Researcher: Which surface does this nanobody cover on its target, the large ribosomal subunit protein uL30 from Pseudomonadota?

The target sequence is MTAKEKNAAVKKIRVTLVKGTTQTLGKHRECVKGLGLRHRHHTVEVEDTPSIRGMINKVSYLVKVEGEA

The starting binder is QVQLQESGGGLVQAGGSLRLSCAASGRTDSLNSMGWFRQAPGKEREFVATINLVGGSTYYTDSVKGRFTISRDNAKNTVYLQMNSLKPDDTAVYYCAARSYISLNYDDESRYDYWGQGTQVTVSS

Backbone model:
């Protein structure tokens, strides 16, 4: 399987930062940065893996995953 | 679409230094990571270094830690690879790579969407 074919098979989800991080724990702000989120209302694609889901869960009160409640 | 253009390659003596540049153009607002891979003759392409464009986290393959530094220009869509204490084993074509999504598999070339054409680095004794 080529690198291009492997890349096309990568499962991705879209995540939006819906709340500001001003009064959040420092480790939660670092988690938001690790997900690639720059500012409130920013939407990014992330690979859908258990490790990424763990990061999302740590900051679930700050983010929304598109297509999920 | 994103286009990547490498520069800064060349011939250098062992122990010397080079600085590679990779300029990104096109729809660069979608980029989340940029980095470098290299391929020596007869070998598979291998991960060298990557930088996350949000937060600035950097990652390196073990053989270059302490010798290579990846950085970015805050005002431009350009990343750099400062290569110090170069060894003949560093001889390779160096490729710039970029991706538009976040993945913790930062050293897997299949996680990078965009590639440059490569720049030759040759380290002589």
């Amino acid at each position: 399987m080529t690198a291009k074919e492997k890349n096309a098979a990568v499962k991705k989800i879209r995540v939006t930062l819906v709340k500001g991080t001003t009064q959040t724990l420092g480790k939660h702000r670092e988690c938001v940065k690790g997900l690639g989120l720059r500012h409130r209302h920013h939407t990014v694609e992330v690979e859908d893996t258990p490790s990424i889901r763990g990061m999302i869960n740590k900051v679930s009160y700050l983010v929304k995953v598109e297509g999920e409640a | 679409q994103v286009q990547l253009q490498e520069s800064g390659g060349g011939l250098v003596q062992a122990g010397g230094s080079l600085r590679l540049s990779c300029a990104a153009s096109g729809r660069t607002d979608s980029l989340n990571s940029m980095g470098w891979f290299r391929q020596a003759p007869g070998k598979e392409r291998e991960f060298v270094a990557t930088i996350n464009l949000v937060g600035g986290s950097t990652y390196y393959t073990d053989s270059v830690k302490g010798r290579f530094t990846i950085s970015r220009d805050n005002a431009k869509n350009t990343v750099y690879l400062q290569m110090n204490s170069l060894k003949p084993d560093d001889t390779a074509v160096y490729y710039c790579a970029a991706r538009s999504y976040i993945s913790l598999n930062y050293d897997d070339e299949s996680r990078y969407d965009y590639w440059g054409q490569g720049t030759q680095v040759t380290v002589s004794s």

Modeller: It covers the N-terminal helix, a strand running through Glu45, Val46 and Glu47, and nearby helices and loops around Leu35 and Ile52, mostly using CDR3. Numbering is sequential along each chain, not an antibody scheme. All structures and effects here are computed predictions, and real binding may differ.

Researcher: What does p.Tyr101Lys do in the binder's CDR3?

Modeller: It is predicted to be very harmful. Tyr101 hydrogen-bonds to target Asn7 and lies against Val10, Lys12, Glu45 and Glu47. With lysine, no reliable binding pose emerges, perhaps because a thin, flexible chain cannot replace the broad ring.

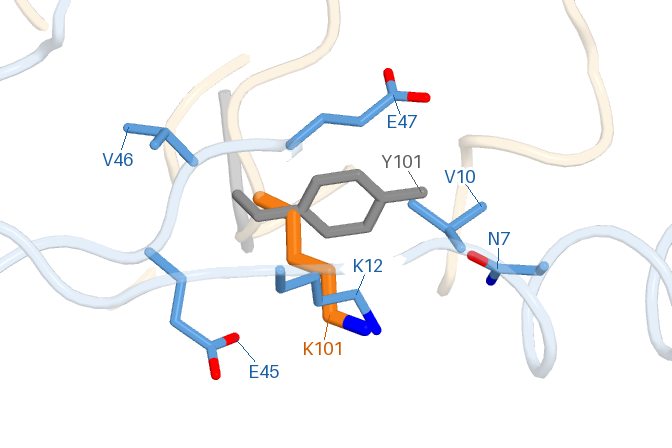
p.Tyr101Lys is overlaid on the parent's pose near Asn7, Val10, Lys12, Glu45 and Glu47, with the old side chain gray, the new one orange and target residues blue. In every panel, a dashed line is a polar contact in that particular model; only those that persist from model to model count as bonds in the text.

Researcher: And p.Ser103Asn, in the same loop?

Modeller: Expect a sharp reduction in affinity. Ser103 nestles against target Glu47 and hydrogen-bonds to it. Asparagine can also donate hydrogen bonds, but may be too bulky here, and the binder's placement becomes uncertain.

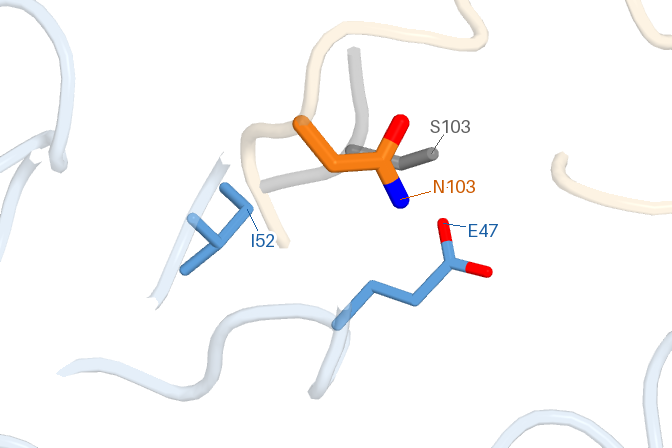
p.Ser103Asn is overlaid on the parent's pose beside target Glu47 and Ile52.

Researcher: How does p.Arg111Leu fare?

Modeller: This CDR3 substitution is predicted to be severely harmful. Arg111 touches target Val10 and Glu47, forming a salt bridge with the latter. Leucine cannot supply that charge pairing, which may be why no convincing complex forms.

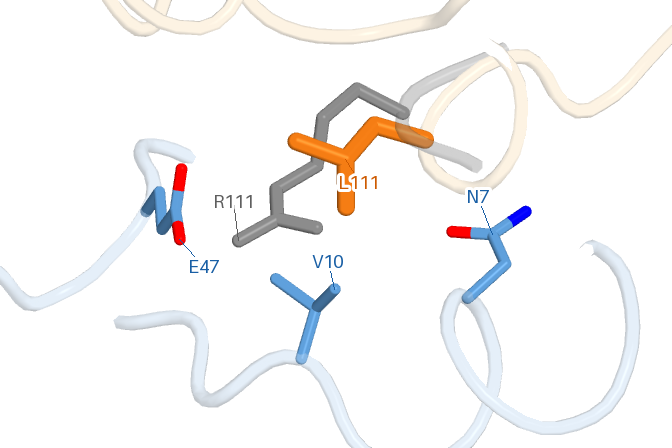
p.Arg111Leu is overlaid on the parent's pose near target Asn7, Val10 and Glu47.

Researcher: What about p.Asn105Arg?

Modeller: It is predicted to be harmless, with no real gain. Asn105 in CDR3 only grazes target Glu47, and arginine makes no lasting contact despite its complementary charge. The parent sequence stays.

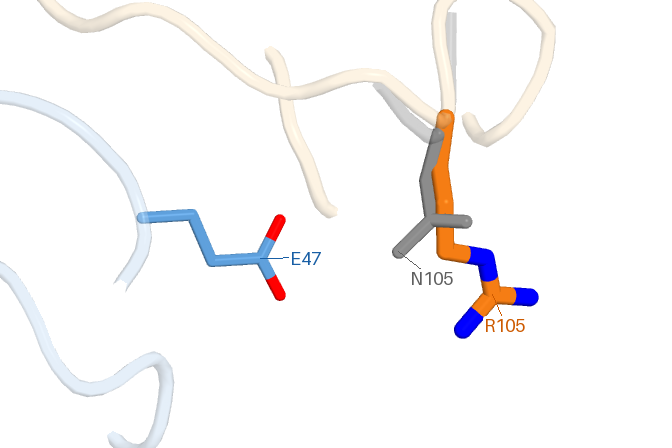
p.Asn105Arg is shown with target Glu47.

Researcher: What follows from p.Ile102Val?

Modeller: It is expected to enhance affinity, and this candidate becomes the parent sequence. Both residues pair their backbone with target Glu45 and Glu47, as adjacent strands do, and rest against Leu35 and Val46. Valine, one carbon smaller, gives up contact with Gly36, so it may simply fit a tight space more comfortably.

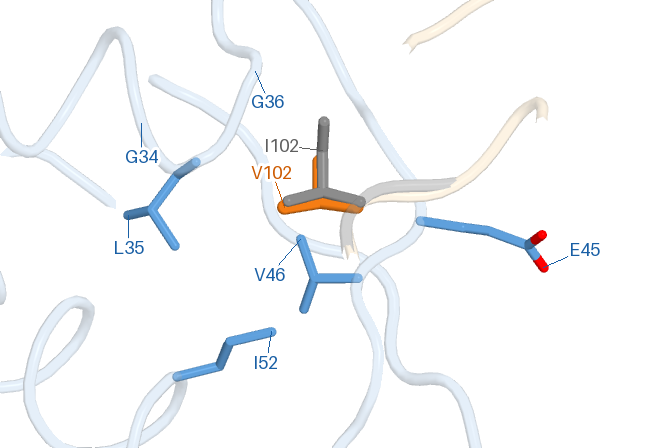
p.Ile102Val is shown among target Leu35, Gly36, Glu45 and Val46.

Researcher: What does p.Ser33Ala do in CDR1?

Modeller: The prediction is that it is helpful, so it is carried forward. Neither residue keeps a contact with the target. Elsewhere, binder Leu31 loses a backbone hydrogen bond to target Arg38, Val54 leaves target Lys33, and Tyr101 loses its bond to target Asn7. These contacts do not explain the gain.

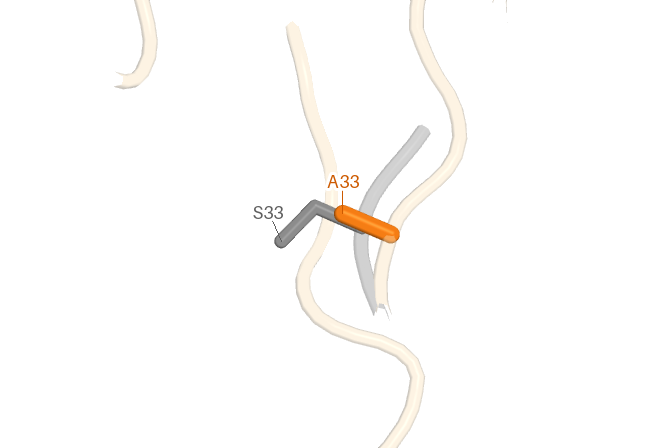
p.Ser33Ala is shown with no target residue close enough to draw.

Researcher: And p.Asp113Thr, in CDR3?

Modeller: That is expected to reduce affinity. Asp113 hydrogen-bonds to target Asn7, which threonine merely brushes. Although Tyr101 regains its bond to Asn7, binder Glu109 and Ser110 both leave target Ala3, suggesting a looser hold on the N-terminal helix.

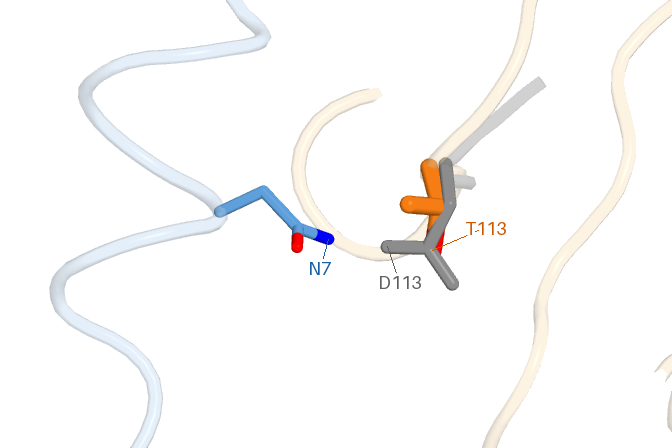
p.Asp113Thr is shown beside target Asn7.

Researcher: What if p.Val102Ile restores the original residue?

Modeller: The reversal is predicted to be harmful. Contact with target Gly36 returns and the backbone pairing persists, so touching more of the target is not necessarily an advantage.

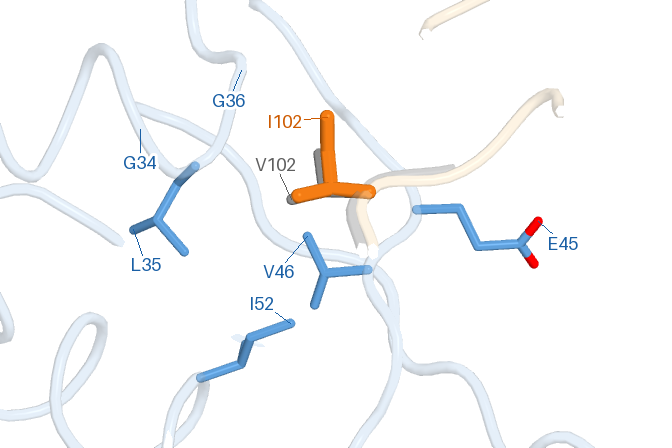
p.Val102Ile is shown among target Leu35, Gly36, Glu45 and Val46.

Researcher: How does p.Leu104Arg compare with the parent sequence?

Modeller: Affinity is expected to fall. Leu104 in CDR3 lies against Ser51, Ile52 and Met55 on a target helix. Arginine hydrogen-bonds to Ser51 and still touches Ile52, but loses Met55. This largely nonpolar patch probably suits a hydrophobic side chain better.

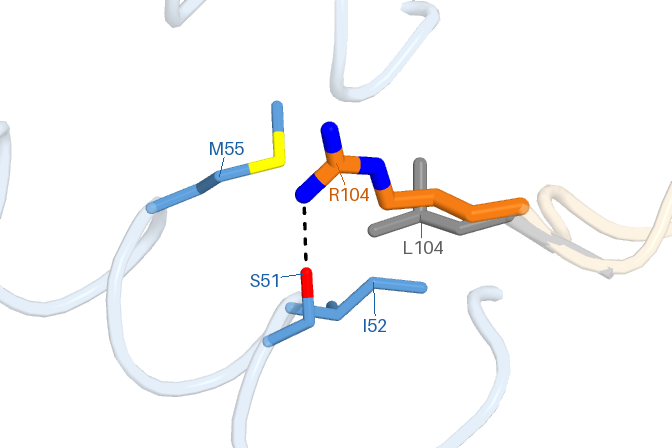
p.Leu104Arg is shown against target Ser51, Ile52 and Met55.

Researcher: What about p.Tyr112Leu?

Modeller: It is predicted to be neutral and is not kept. Tyr112 in CDR3 hardly reaches target Asn7. Leu112 bonds to Asn7 through its backbone while binder Asp113 loses its own bond there, so the changes may cancel.

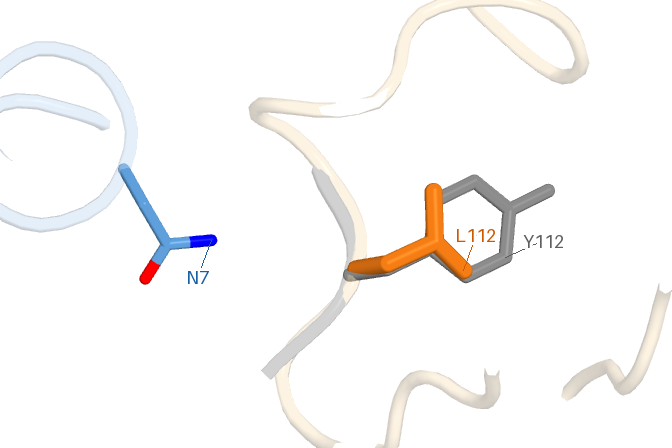
p.Tyr112Leu is shown beside target Asn7.

Researcher: And p.Tyr101Pro?

Modeller: A large loss of affinity is expected. The binder adopts a different pose, with proline touching target Gly36 instead of Val10, Lys12, Glu45 and Glu47. Proline lacks the aromatic surface and may also distort the neighbouring backbone pairing.

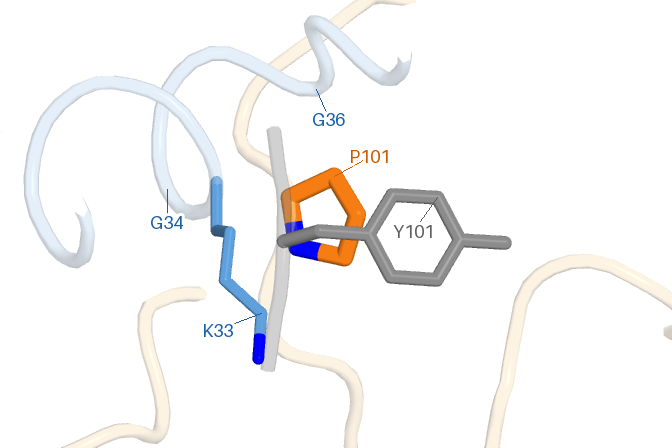
p.Tyr101Pro is shown near target Lys33, Gly34 and Gly36, with the old binder laid onto the new pose.

Researcher: What happens with p.Asp113Lys?

Modeller: It is predicted to be highly harmful. The bond to target Asn7 disappears, binder Glu109 and Ser110 leave target Ala3, and Arg111 stops packing against target Glu47. Lysine fares worse than threonine, possibly because positive charge is unwelcome beside this lysine-rich helix.

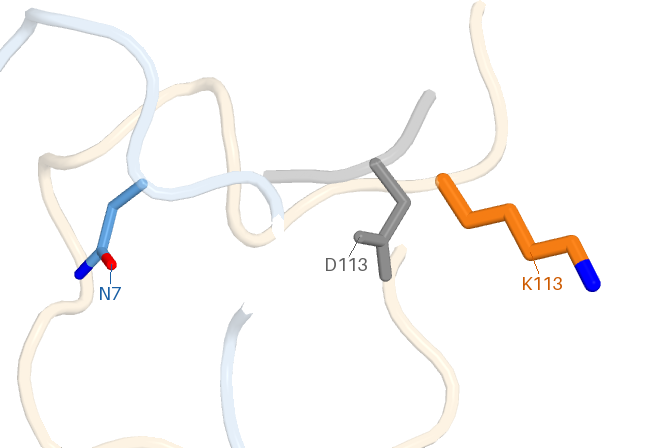
p.Asp113Lys is shown with target Asn7.

Researcher: How about p.Arg111Glu?

Modeller: This is expected to reduce affinity greatly. The salt bridge to target Glu47 would give way to two facing negative charges, and no dependable pose is found. Together with the leucine result, this points to a need for positive charge.

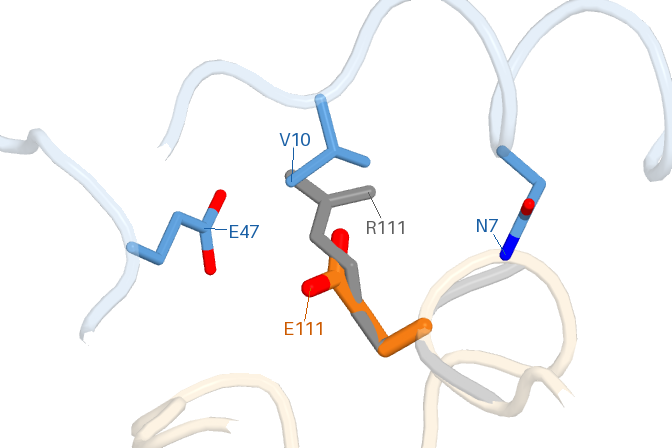
p.Arg111Glu is overlaid on the parent's pose near target Asn7, Val10 and Glu47.

Researcher: What does p.Asn32Pro do in CDR1?

Modeller: It is predicted to be helpful and joins the parent sequence. Asn32 skims target Gly36, while proline has no persistent contact. However, three contacts return: binder Leu31 with target Arg38, Val54 with target Lys33, and Tyr101 with target Asn7. Arg111 loses its packing against target Glu47 but keeps the salt bridge. Proline may stiffen CDR1 in a useful shape.

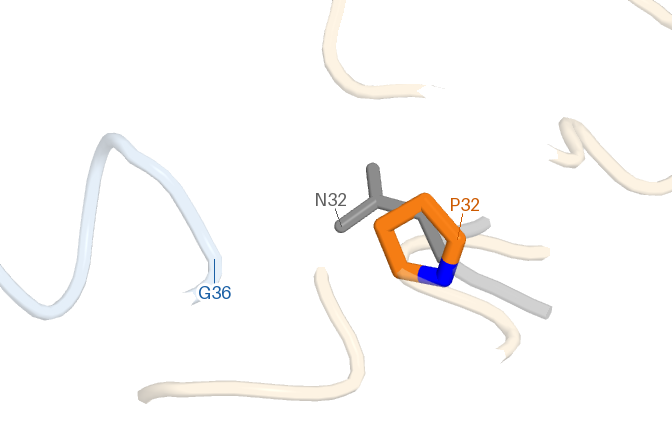
p.Asn32Pro is shown near target Gly36.

Researcher: And p.Val102Ile on this new parent sequence?

Modeller: Again, reduced affinity is expected. Isoleucine adds target Gly36 to otherwise unchanged contacts, so the preference for valine survives the change in CDR1.

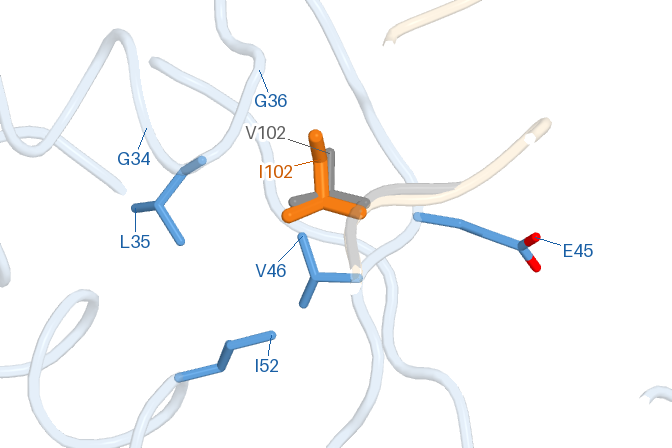
p.Val102Ile is shown among target Leu35, Gly36, Glu45 and Val46.

Researcher: What about p.Val102Leu?

Modeller: It is predicted to be much more harmful. Leucine keeps valine's contacts and also reaches target Ile52, but binder Asn105 loses the hydrogen bond it makes to target Glu47 in this parent sequence. The site seems to favor a compact, beta-branched residue, and leucine is neither as small as valine nor branched that way.

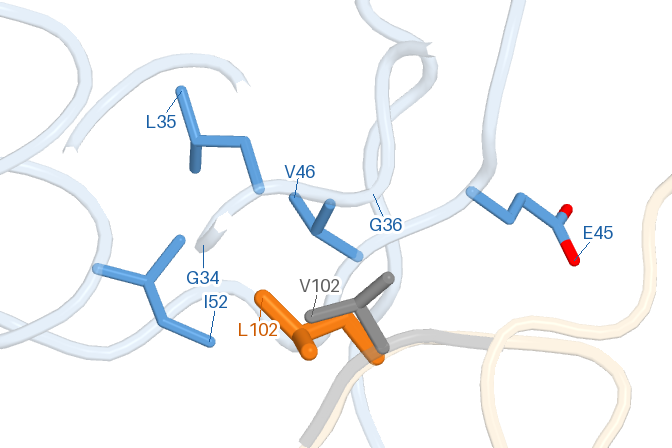
p.Val102Leu is shown among target Leu35, Glu45, Val46 and Ile52.

Researcher: How does p.Ser103Asp fare?

Modeller: Affinity is expected to drop steeply. Aspartate replaces the hydroxyl that bonds to target Glu47 with a like charge, and the pose becomes unreliable. Since neutral asparagine also does badly, size probably matters alongside any repulsion.

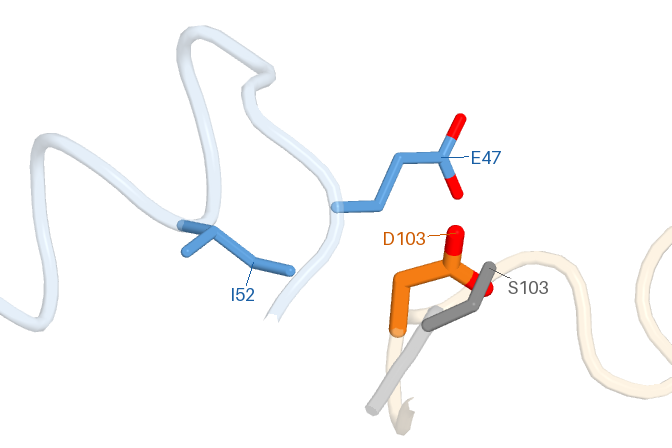
p.Ser103Asp is overlaid on the parent's pose beside target Glu47 and Ile52.

Researcher: And p.Tyr101Gly?

Modeller: Strongly harmful, according to the prediction. Glycine has no side chain to bond to target Asn7 or cover Val10, Lys12, Glu45 and Glu47, and the binder finds no well-defined position.

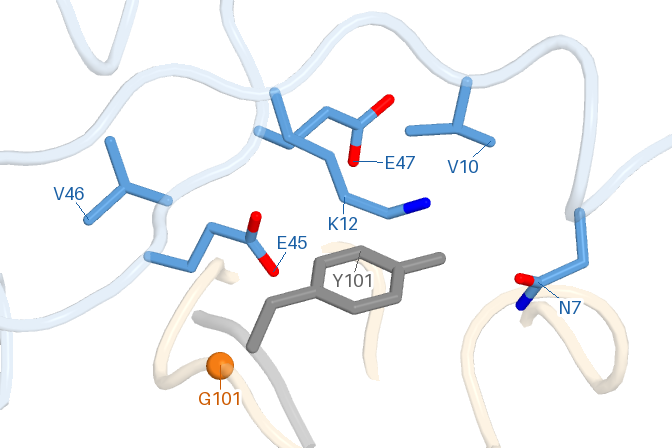
p.Tyr101Gly is overlaid on the parent's pose near target Asn7, Val10, Lys12, Glu45 and Glu47.

Researcher: What does p.Tyr101Ile do?

Modeller: It is expected to reduce affinity, though less than lysine, proline or glycine. Isoleucine still touches target Lys12 and Glu45 but loses Val10, Glu47 and the bond to Asn7. Hydrophobic bulk appears to replace only part of what tyrosine offers.

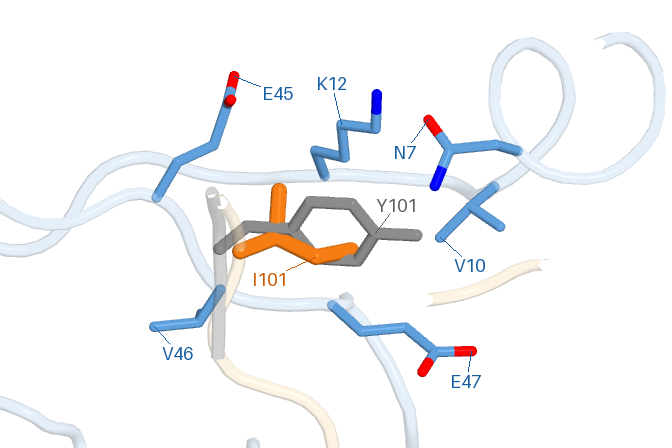
p.Tyr101Ile is shown near target Asn7, Val10, Lys12, Glu45 and Glu47.

Researcher: Which candidate comes out best overall?

Modeller: The one carrying p.Asn32Pro+p.Ser33Ala+p.Ile102Val, which is predicted to bind far better than the start, with a confidently modelled interface.

Its sequence is QVQLQESGGGLVQAGGSLRLSCAASGRTDSLPAMGWFRQAPGKEREFVATINLVGGSTYYTDSVKGRFTISRDNAKNTVYLQMNSLKPDDTAVYYCAARSYVSLNYDDESRYDYWGQGTQVTVSS

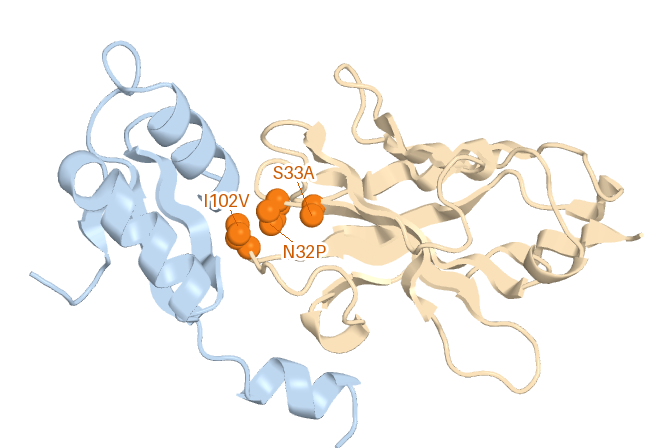
The whole final complex has the target in pale blue and the binder in pale orange, with orange spheres marking the side chains that differ from the start.

Researcher: What does this target want from a binder?

Modeller: The predictions favor a CDR3 paired with the backbone of target Glu45 and Glu47. On the binder, they favor broad, aromatic Tyr101, compact Val102 against target Leu35 and Val46, and hydrophobic Leu104 on target Ile52. Target Glu47 is the polar hub, engaged by small Ser103, positive Arg111 and the more replaceable Asn105. Aspartate is preferred at binder position 113, although its bond to target Asn7 is not a steady feature of the final complex. Binder Leu31 and Val54 hold the edge around target Arg38, while Pro32 and Ala33 seem to help indirectly.

The predictions argue against losing the ring at binder position 101, enlarging 102 or 103, placing negative charge at 103 or 111 beside target Glu47, removing the positive charge at 111, and adding one at 104 or 113.